# Reading a nanobody interface on Thioclava sulfite reductase

The target is sulfite reductase from Thioclava.

Target sequence: MARAIPAQVVSANHLIEGDAIWFTGTGWCRSIAKAQVAETPEDAQVLLAQAQSGAEAARAVSLYLAEVAITPNGPRPTHFREIYRVRSHKTHPQLHEVS

Starting nanobody, numbered sequentially along the chain: QVQLVESGGGLVQAGGSLRLSCAVSGRTEDVSFVGWFRQAPGKEREFVAGIALRSGRTYVADSAKGRFTISRDNAKNSVYLQMDSLKPEDTALYYCAAIVLESLFGSYRMPVEMYWGQGTQVTVSS

Here is the predicted structure of the unmutated complex.
């Protein structure tokens, strides 16, 4: 059977605060569960291009595509370093103001 | 190692058309996506349209849908933005950009390299 193409999200660090952020399709947030998922390489590239737009684009640095698993509660990281990155973000609530 | 040069901007009346060109040079075989962006004075940079170079699949932002078309000429390593039914709010500096994706050892991330052109001015008068 054909191998499934991995789903991906766009992640970055906030320029000033240095913590992990994820692109939602229209802005950036601190919850990976709200990240916009790209299911093809072409959609991932469009998502990267969209992430370069808007007022907050200048505050997102070191952009990369990260593999995720799609779950009913949203995308979740699959690699242990990304799991740790998500977990570490959750322990800094005064840096987290995503509505 | 990727260079982009935009051309084709200018002054046009509302309702008119322009065709922008983005000439891509350097390590063009590594470029996976070319996109057009614009920035008007006092506004943030906005994605306008893009094309995935391996598949030829195109994407157009909602603000430009139905009016702008992106295409490419493989022989010339060029990407074109055809802009029809232009409006004064389309006035902006238009940039093209190239995405080069890199694999890290371990394969769980793909860092992104973006290369930008210098821009070409589009001015739409009423």
């Amino acid at each position: 059977m054909a191998r499934a193409i991995p789903a991906q999200v766009v992640s970055a660090n906030h320029l000033i605060e240095g913590d992990a952020i994820w692109f939602t399709g229209t802005g950036w947030c601190r919850s990976i569960a709200k990240a916009q998922v790209a299911e093809t390489p072409e959609d991932a590239q469009v998502l990267l291009a969209q992430a370069q737009s808007g007022a907050e684009a200048a505050r997102a640095v070191s952009l990369y595509l990260a593999e995720v698993a799609i779950t009913p509660n949203g995308p979740r990281p699959t690699h242990f370093r990304e799991i740790y990155r998500v977990r570490s973000h959750k322990t800094h609530p005064q840096l987290h103001e995503v509505s | 190692q990727v260079q982009l040069v935009e051309s084709g901007g200018g002054l046009v009346q509302a309702g008119g058309s322009l065709r922008l060109s983005c000439a891509v040079s350097g390590r063009t075989e590594d470029v996976s996506f070319v996109g057009w962006f614009r920035q008007a004075p006092g506004k943030e940079r906005e994605f306008v349209a893009g094309i995935a170079l391996r598949s030829g699949r195109t994407y157009v932002a909602d603000s430009a849908k139905g009016r702008f078309t992106i295409s490419r000429d493989n022989a010339k390593n060029s990407v074109y933005l055809q802009m029809d039914s232009l409006k004064p709010e389309d006035t902006a500096l238009y940039y093209c950009a190239a995405i080069v994706l890199e694999s890290l050892f371990g394969s769980y991330r793909m860092p992104v390299e973006m290369y930008w052109g210098q821009g070409t001015q589009v001015t739409v008068s009423s």

All structures and outcomes here are computed rather than measured, with each effect judged by comparing predicted interfaces.

## CDR3 and the target's helix and strand

Trial 1 changes M to F at position 114 in the binder's CDR3, where methionine rests against target Q52. Is this favourable or unfavourable for binding?

Prediction: Favourable. F114 keeps Q52 and also reaches target L48 and L63, while binder R45 gains a hydrogen bond to Q52. The broad ring probably covers the two leucines better than a slender methionine can. This becomes the working design.

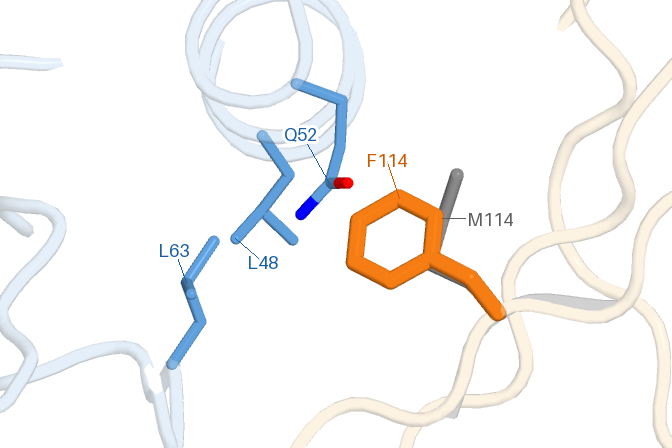
M to F at position 114 beside target L48, Q52 and L63, with the old side chain gray, the new one orange and target residues blue. Only one of the repeated predictions is pictured each time, with dashes for its possible hydrogen bonds; the text follows the consensus of the predictions, so the two can differ.

Trial 2 changes L to P at position 101 and V to L at position 112. Binder L101 touches target Q45; V112 lies against L48, L63 and Y64 and shares a backbone hydrogen bond with L63. Could this cost the binder some of its grip?

Prediction: Yes, the grip loosens greatly. P101 only grazes Q45, L112 retains just L48, and binder Y108 loses target H79, R81 and E82. Proline may distort the loop, or leucine may fit poorly. Both are discarded.

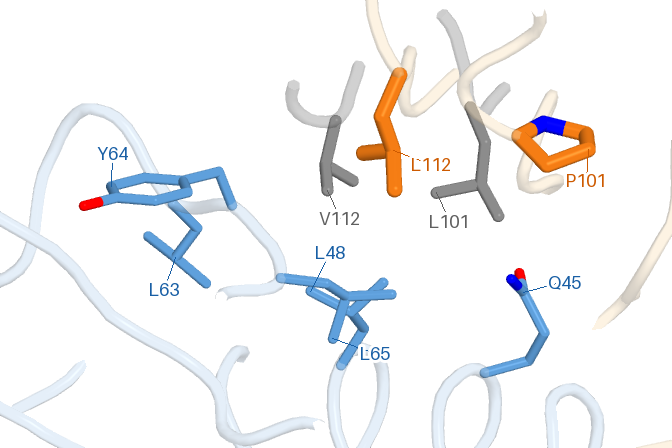
V to L at position 112 and L to P at position 101, with target Q45, L48, L63, Y64 and L65.

Trial 3 changes S to T at position 107, a CDR3 site with no lasting target contact. Will the binder engage the target more strongly?

Prediction: No, about as strongly. T107 brushes target E67, and binder V112 loses its backbone bond to L63. The extra methyl seems to find little to cover, and serine stays.

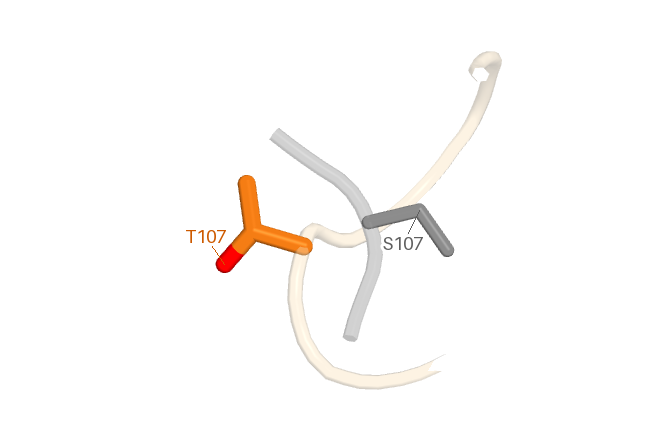
S to T at position 107, with no target residue near enough to draw.

## CDR2 and CDR3 around target E42 and L65

Trial 4 changes A to V at position 52 and R to K at position 57, both in CDR2, and P to E at position 111 in CDR3. Binder A52 grazes target E42, R57 touches E42 and forms a salt bridge with D43, and P111 skims L63 and Y64. These substitutions would impair recognition: true?

Prediction: Not true; recognition would improve. V52 settles against E42, K57 keeps arginine's contacts, and E111 has no stable partner. Binder Y108 gains a backbone bond to target E67, while R109 loses its salt bridge to E82 but also its proximity to the like-charged R85. Valine may fill a gap, though no substitution can take sole credit. All three enter the working design.

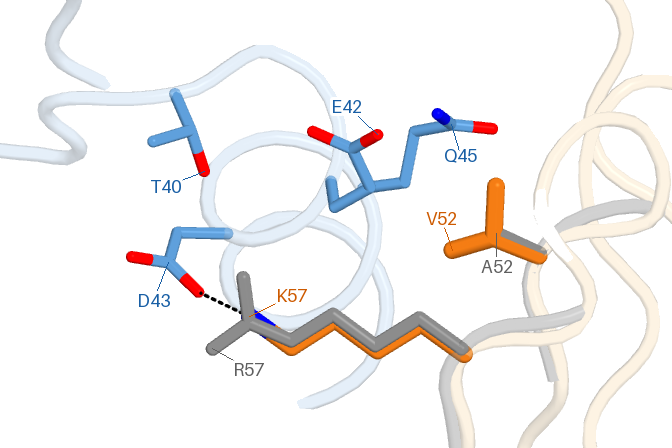
R to K at position 57 and A to V at position 52, with target T40, E42, D43 and Q45.

Trial 5 changes V to I at position 52, S to F at position 55 and Y to Q at position 108. Binder V52 rests on target E42, and S55 grazes it. Y108 lies against H79, R81 and E82, with its backbone bonded to E67. Does this compromise recognition?

Prediction: Yes, recognition is compromised. I52 adds Q45 and F55 meets E42, but Q108 retains only H79, and binder K57 loses its salt bridge. Crowding in CDR2 or the missing backbone bond could be responsible. None is kept.

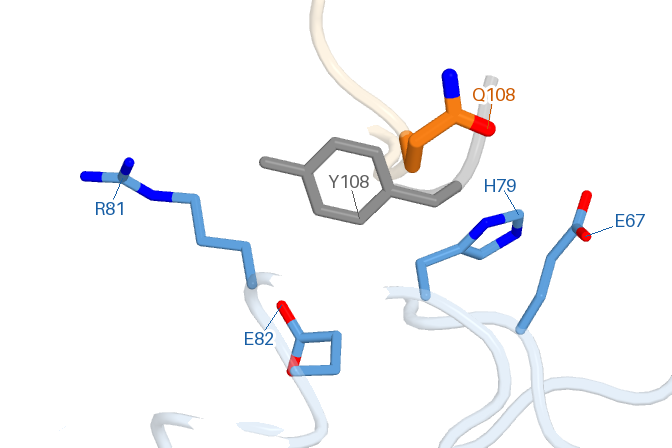
Y to Q at position 108, with target E67, H79, R81 and E82.

Trial 6 changes only V to M at position 52, again replacing the valine against target E42. Is this favourable or unfavourable?

Prediction: Neither; it looks neutral. M52 touches E42 and Q45, while binder F33 loses target V46 and K57 loses its bridge to D43. Gains and losses may cancel, or that bridge may be worth little. Valine remains.

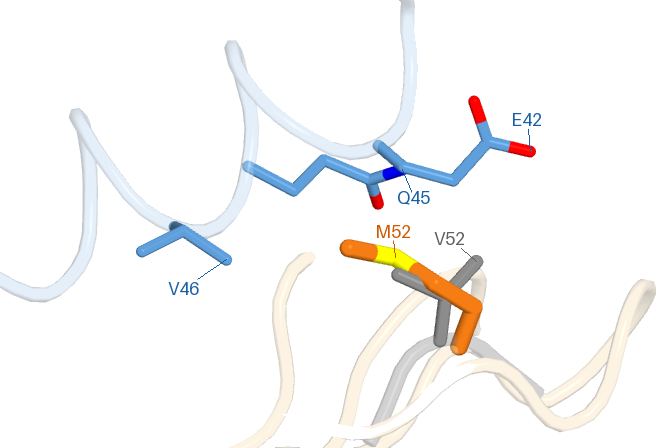
V to M at position 52, with target E42, Q45 and V46.

Trial 7 changes K to M at position 57 and M to Q at position 110. Binder K57 touches target E42 and pairs with D43; M110 bonds backbone to backbone with L65 on a target strand. Could the binder lose some grip?

Prediction: No, the grip tightens. M57 keeps E42 without the salt bridge. Q110 preserves the backbone bond, leans on L65 and hydrogen-bonds to target Q8, while binder F47 and S55 settle against Q50 and E42, respectively. Glutamine's amide offers a bond that methionine could not, a plausible contribution, although the substitutions are not tested separately. Both join the working design.

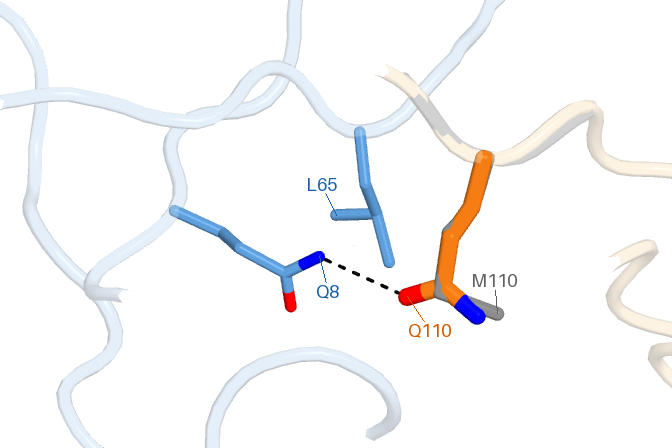
M to Q at position 110, with target Q8 and L65.

Trial 8 changes S to E at position 55, Y to S at position 59 and E to Q at position 111. Binder S55 sits against target E42, Y59 covers V46 and hydrogen-bonds to Q50, and E111 skims Y64. Will engagement be stronger?

Prediction: No, it is weaker. E55 puts a negative charge beside E42, S59 keeps V46 but loses the Q50 bond, and Q111 remains peripheral. Repulsion and the lost bond are both reasonable suspects. The working design stands.

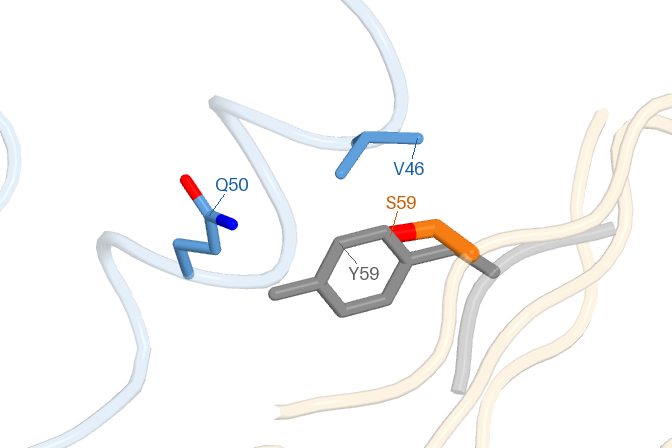
Y to S at position 59, with target V46 and Q50.

## CDR1 and the middle of CDR3

Trial 9 changes E to S at position 29 in CDR1, which makes no consistent target contact. This would impair recognition: true?

Prediction: Not true; recognition stays steady. S29 also finds no partner, so the charge here probably matters little. Glutamate is retained.

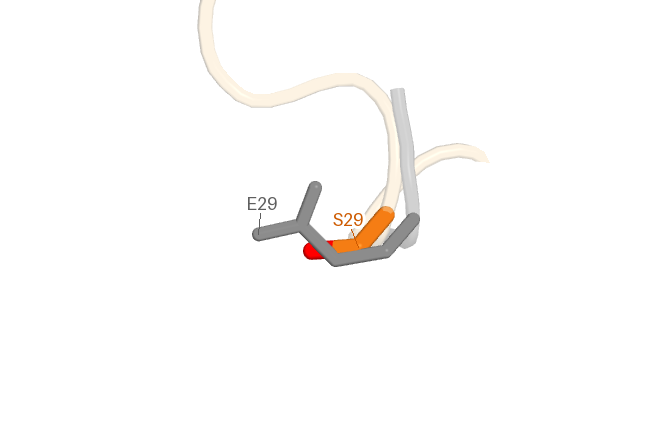
E to S at position 29, with no target residue within drawing range.

Trial 10 changes Y to G at position 108, removing the binder ring that lies against target H79, R81 and E82. Tyrosine's backbone also bonds to E67. Does this compromise recognition?

Prediction: No, recognition is essentially unaffected. G108 loses the side-chain contacts but keeps the backbone bond. Binder R109 gains a hydrogen bond to target Y64 while approaching the like-charged R85. The ring appears dispensable, so its absence alone is unlikely to explain trial 5. Without a gain, tyrosine stays.

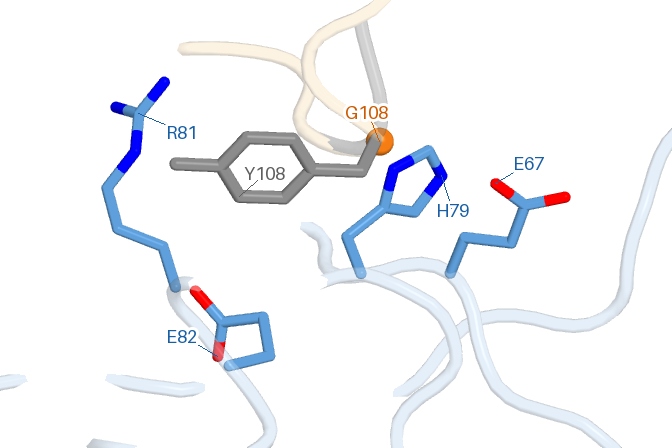
Y to G at position 108, with target E67, H79, R81 and E82.

Trial 11 revisits S to T at position 107 in the updated working design, where serine still lacks a regular partner. Is it favourable or unfavourable here?

Prediction: Neither; it looks neutral again. T107 grazes target R3 and E67, apparently too lightly to matter, and is not adopted.

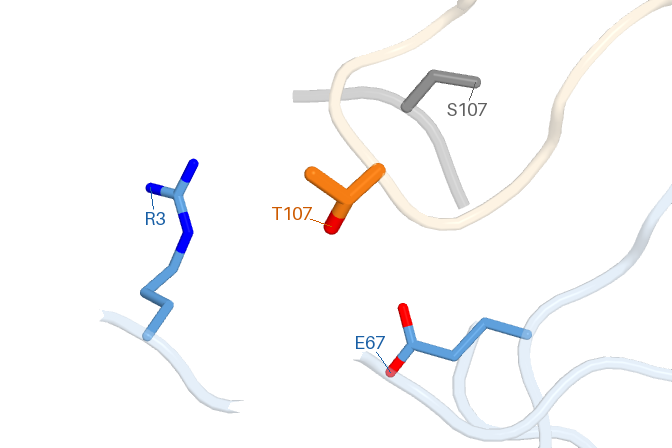
S to T at position 107, with target R3 and E67.

## The binder loops around target Q45, L48 and Y64

Trial 12 changes L to E at position 101, R to K at position 109 and F to R at position 114. Binder L101 touches target Q45 and L65, R109 rests on Y64, and F114 covers L48, Q52 and L63. Could this weaken the grip?

Prediction: Yes, the grip loosens sharply. No reliable binding arrangement emerges, so new contacts cannot be read. Putting charges where two hydrophobic side chains met leucines is a likely cause. All three are dropped.

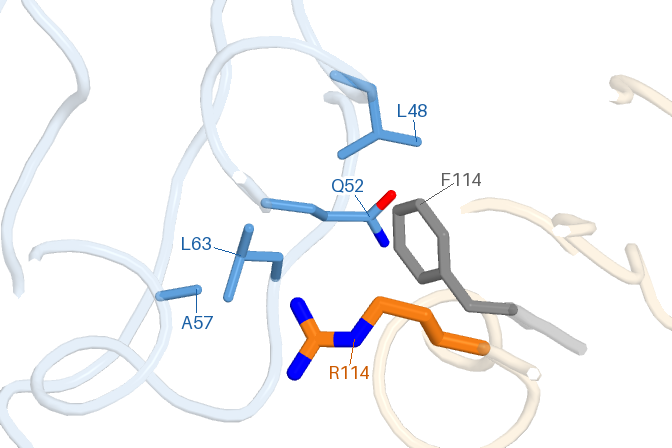
F to R at position 114, with target L48, Q52, A57 and L63.

Trial 13 changes R to K at position 109 and F to A at position 114, the binder residues against target Y64 and against L48, Q52 and L63, respectively. Will the binder engage more strongly?

Prediction: No, far less strongly. K109 still rests on Y64, but A114 merely brushes Q52. Binder F33, R45 and F47 each lose a contact with the target helix. Together with trial 1, this points toward the missing ring, though lysine is not cleared. Neither is kept.

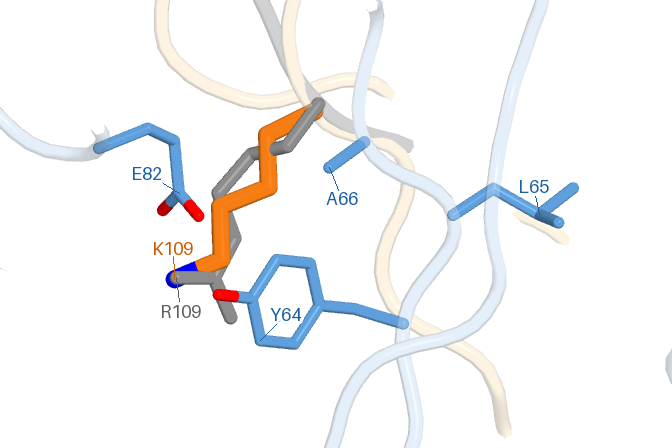
R to K at position 109, with target Y64, L65, A66 and E82.

Trial 14 changes Y to Q at position 108 and V to I at position 112. Binder Y108 bonds to target E67 and touches H79, R81 and E82; V112 nestles against L48, L63 and Y64. This would impair recognition: true?

Prediction: True, recognition would be impaired. Q108 keeps E67 and H79, and I112 adds L65, which binder L101 loses. Since glycine is tolerated at 108, the larger isoleucine may be displacing a neighbour, although glutamine could carry its own penalty. Both are set aside.

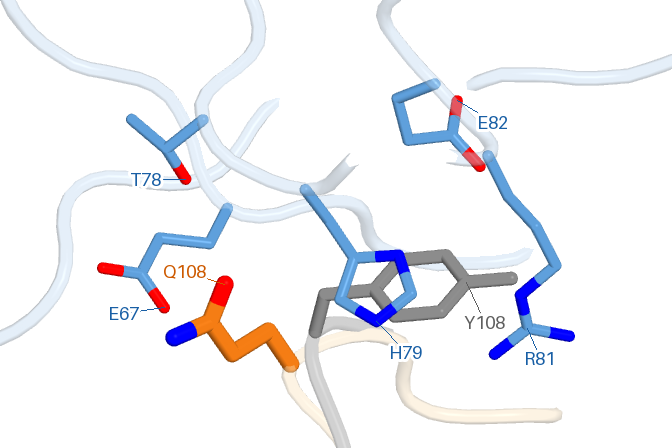
Y to Q at position 108, with target E67, T78, H79, R81 and E82.

Trial 15 changes S to Y at position 32, Y to R at position 108 and E to F at position 111. Binder S32, in CDR1, hydrogen-bonds to target Q45; Y108 meets E67, H79, R81 and E82; and E111 skims Y64. Does this compromise recognition?

Prediction: Yes, severely, and the binder cannot be placed with confidence. Tyrosine may be too large for serine's site, or arginine may be repelled by target R81, but there are no dependable contacts to check. None is carried forward.

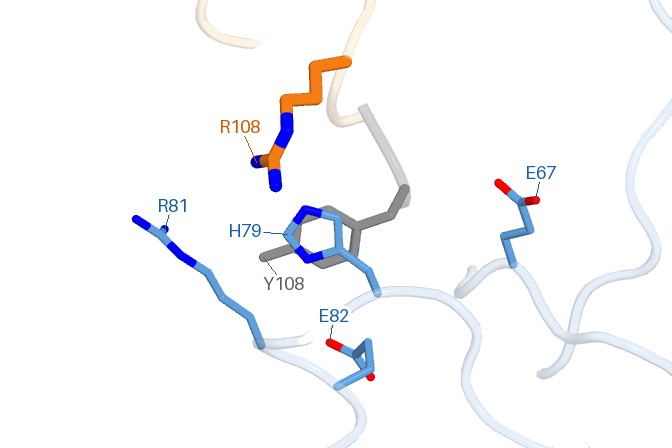
Y to R at position 108, laid onto the earlier design's pose, with target E67, H79, R81 and E82.

Trial 16 changes S to T at position 55 and Y to G at position 108. Binder S55 touches target E42, while Y108 bonds to E67 and covers H79, R81 and E82. Is the pair favourable or unfavourable?

Prediction: Neither; it looks neutral. T55 only grazes E42, G108 keeps the backbone bond, and binder F114 loses target L63. As in trial 10, the tyrosine ring seems optional. The working design is unchanged.

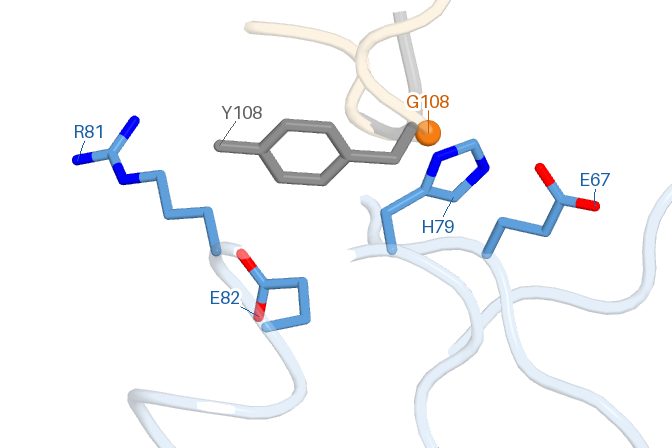
Y to G at position 108, with target E67, H79, R81 and E82.

## What this target wants from a binder

The best design comes from trial 7 and is predicted to bind far better than the starting nanobody. It carries the substitutions V52, M57, Q110, E111 and F114.

Final sequence: QVQLVESGGGLVQAGGSLRLSCAVSGRTEDVSFVGWFRQAPGKEREFVAGIVLRSGMTYVADSAKGRFTISRDNAKNSVYLQMDSLKPEDTALYYCAAIVLESLFGSYRQEVEFYWGQGTQVTVSS

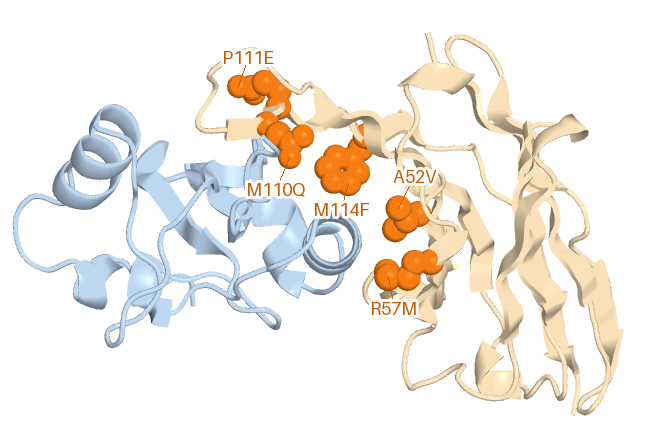
The final complex, with the target pale blue, the binder pale orange and side chains that differ from the start as orange spheres.

The predictions favour hydrophobic cover for target L48, L63 and L65. Phenylalanine at binder position 114 has the clearest support, as the only gain from a single substitution. Beside it, they favour keeping V112 and L101. Along the target strand, binder positions 108 and 110 supply backbone bonds to E67 and L65. Glutamine at 110 also reaches Q8, while 108 accepts tyrosine or glycine.

On the target helix, the favoured design has valine at binder 52, a small polar residue at 55 and methionine at 57, all around E42, with no salt bridge to D43. Binder S32 and Y59 hydrogen-bond to Q45 and Q50. F33 and framework residues F37, E44, R45, F47 and W116 cover the stretch from target Q45 to A55, though none of them is varied. Binder positions 29 and 107 offer little with the residues tried.

The predictions argue against shrinking or charging binder 114, placing proline or charge at 101, enlarging 112 or 32, shortening Y59, using glutamine or arginine at 108, and setting an acid beside target E42. Each of these cautions comes from combined substitutions, so the individual blame remains an inference.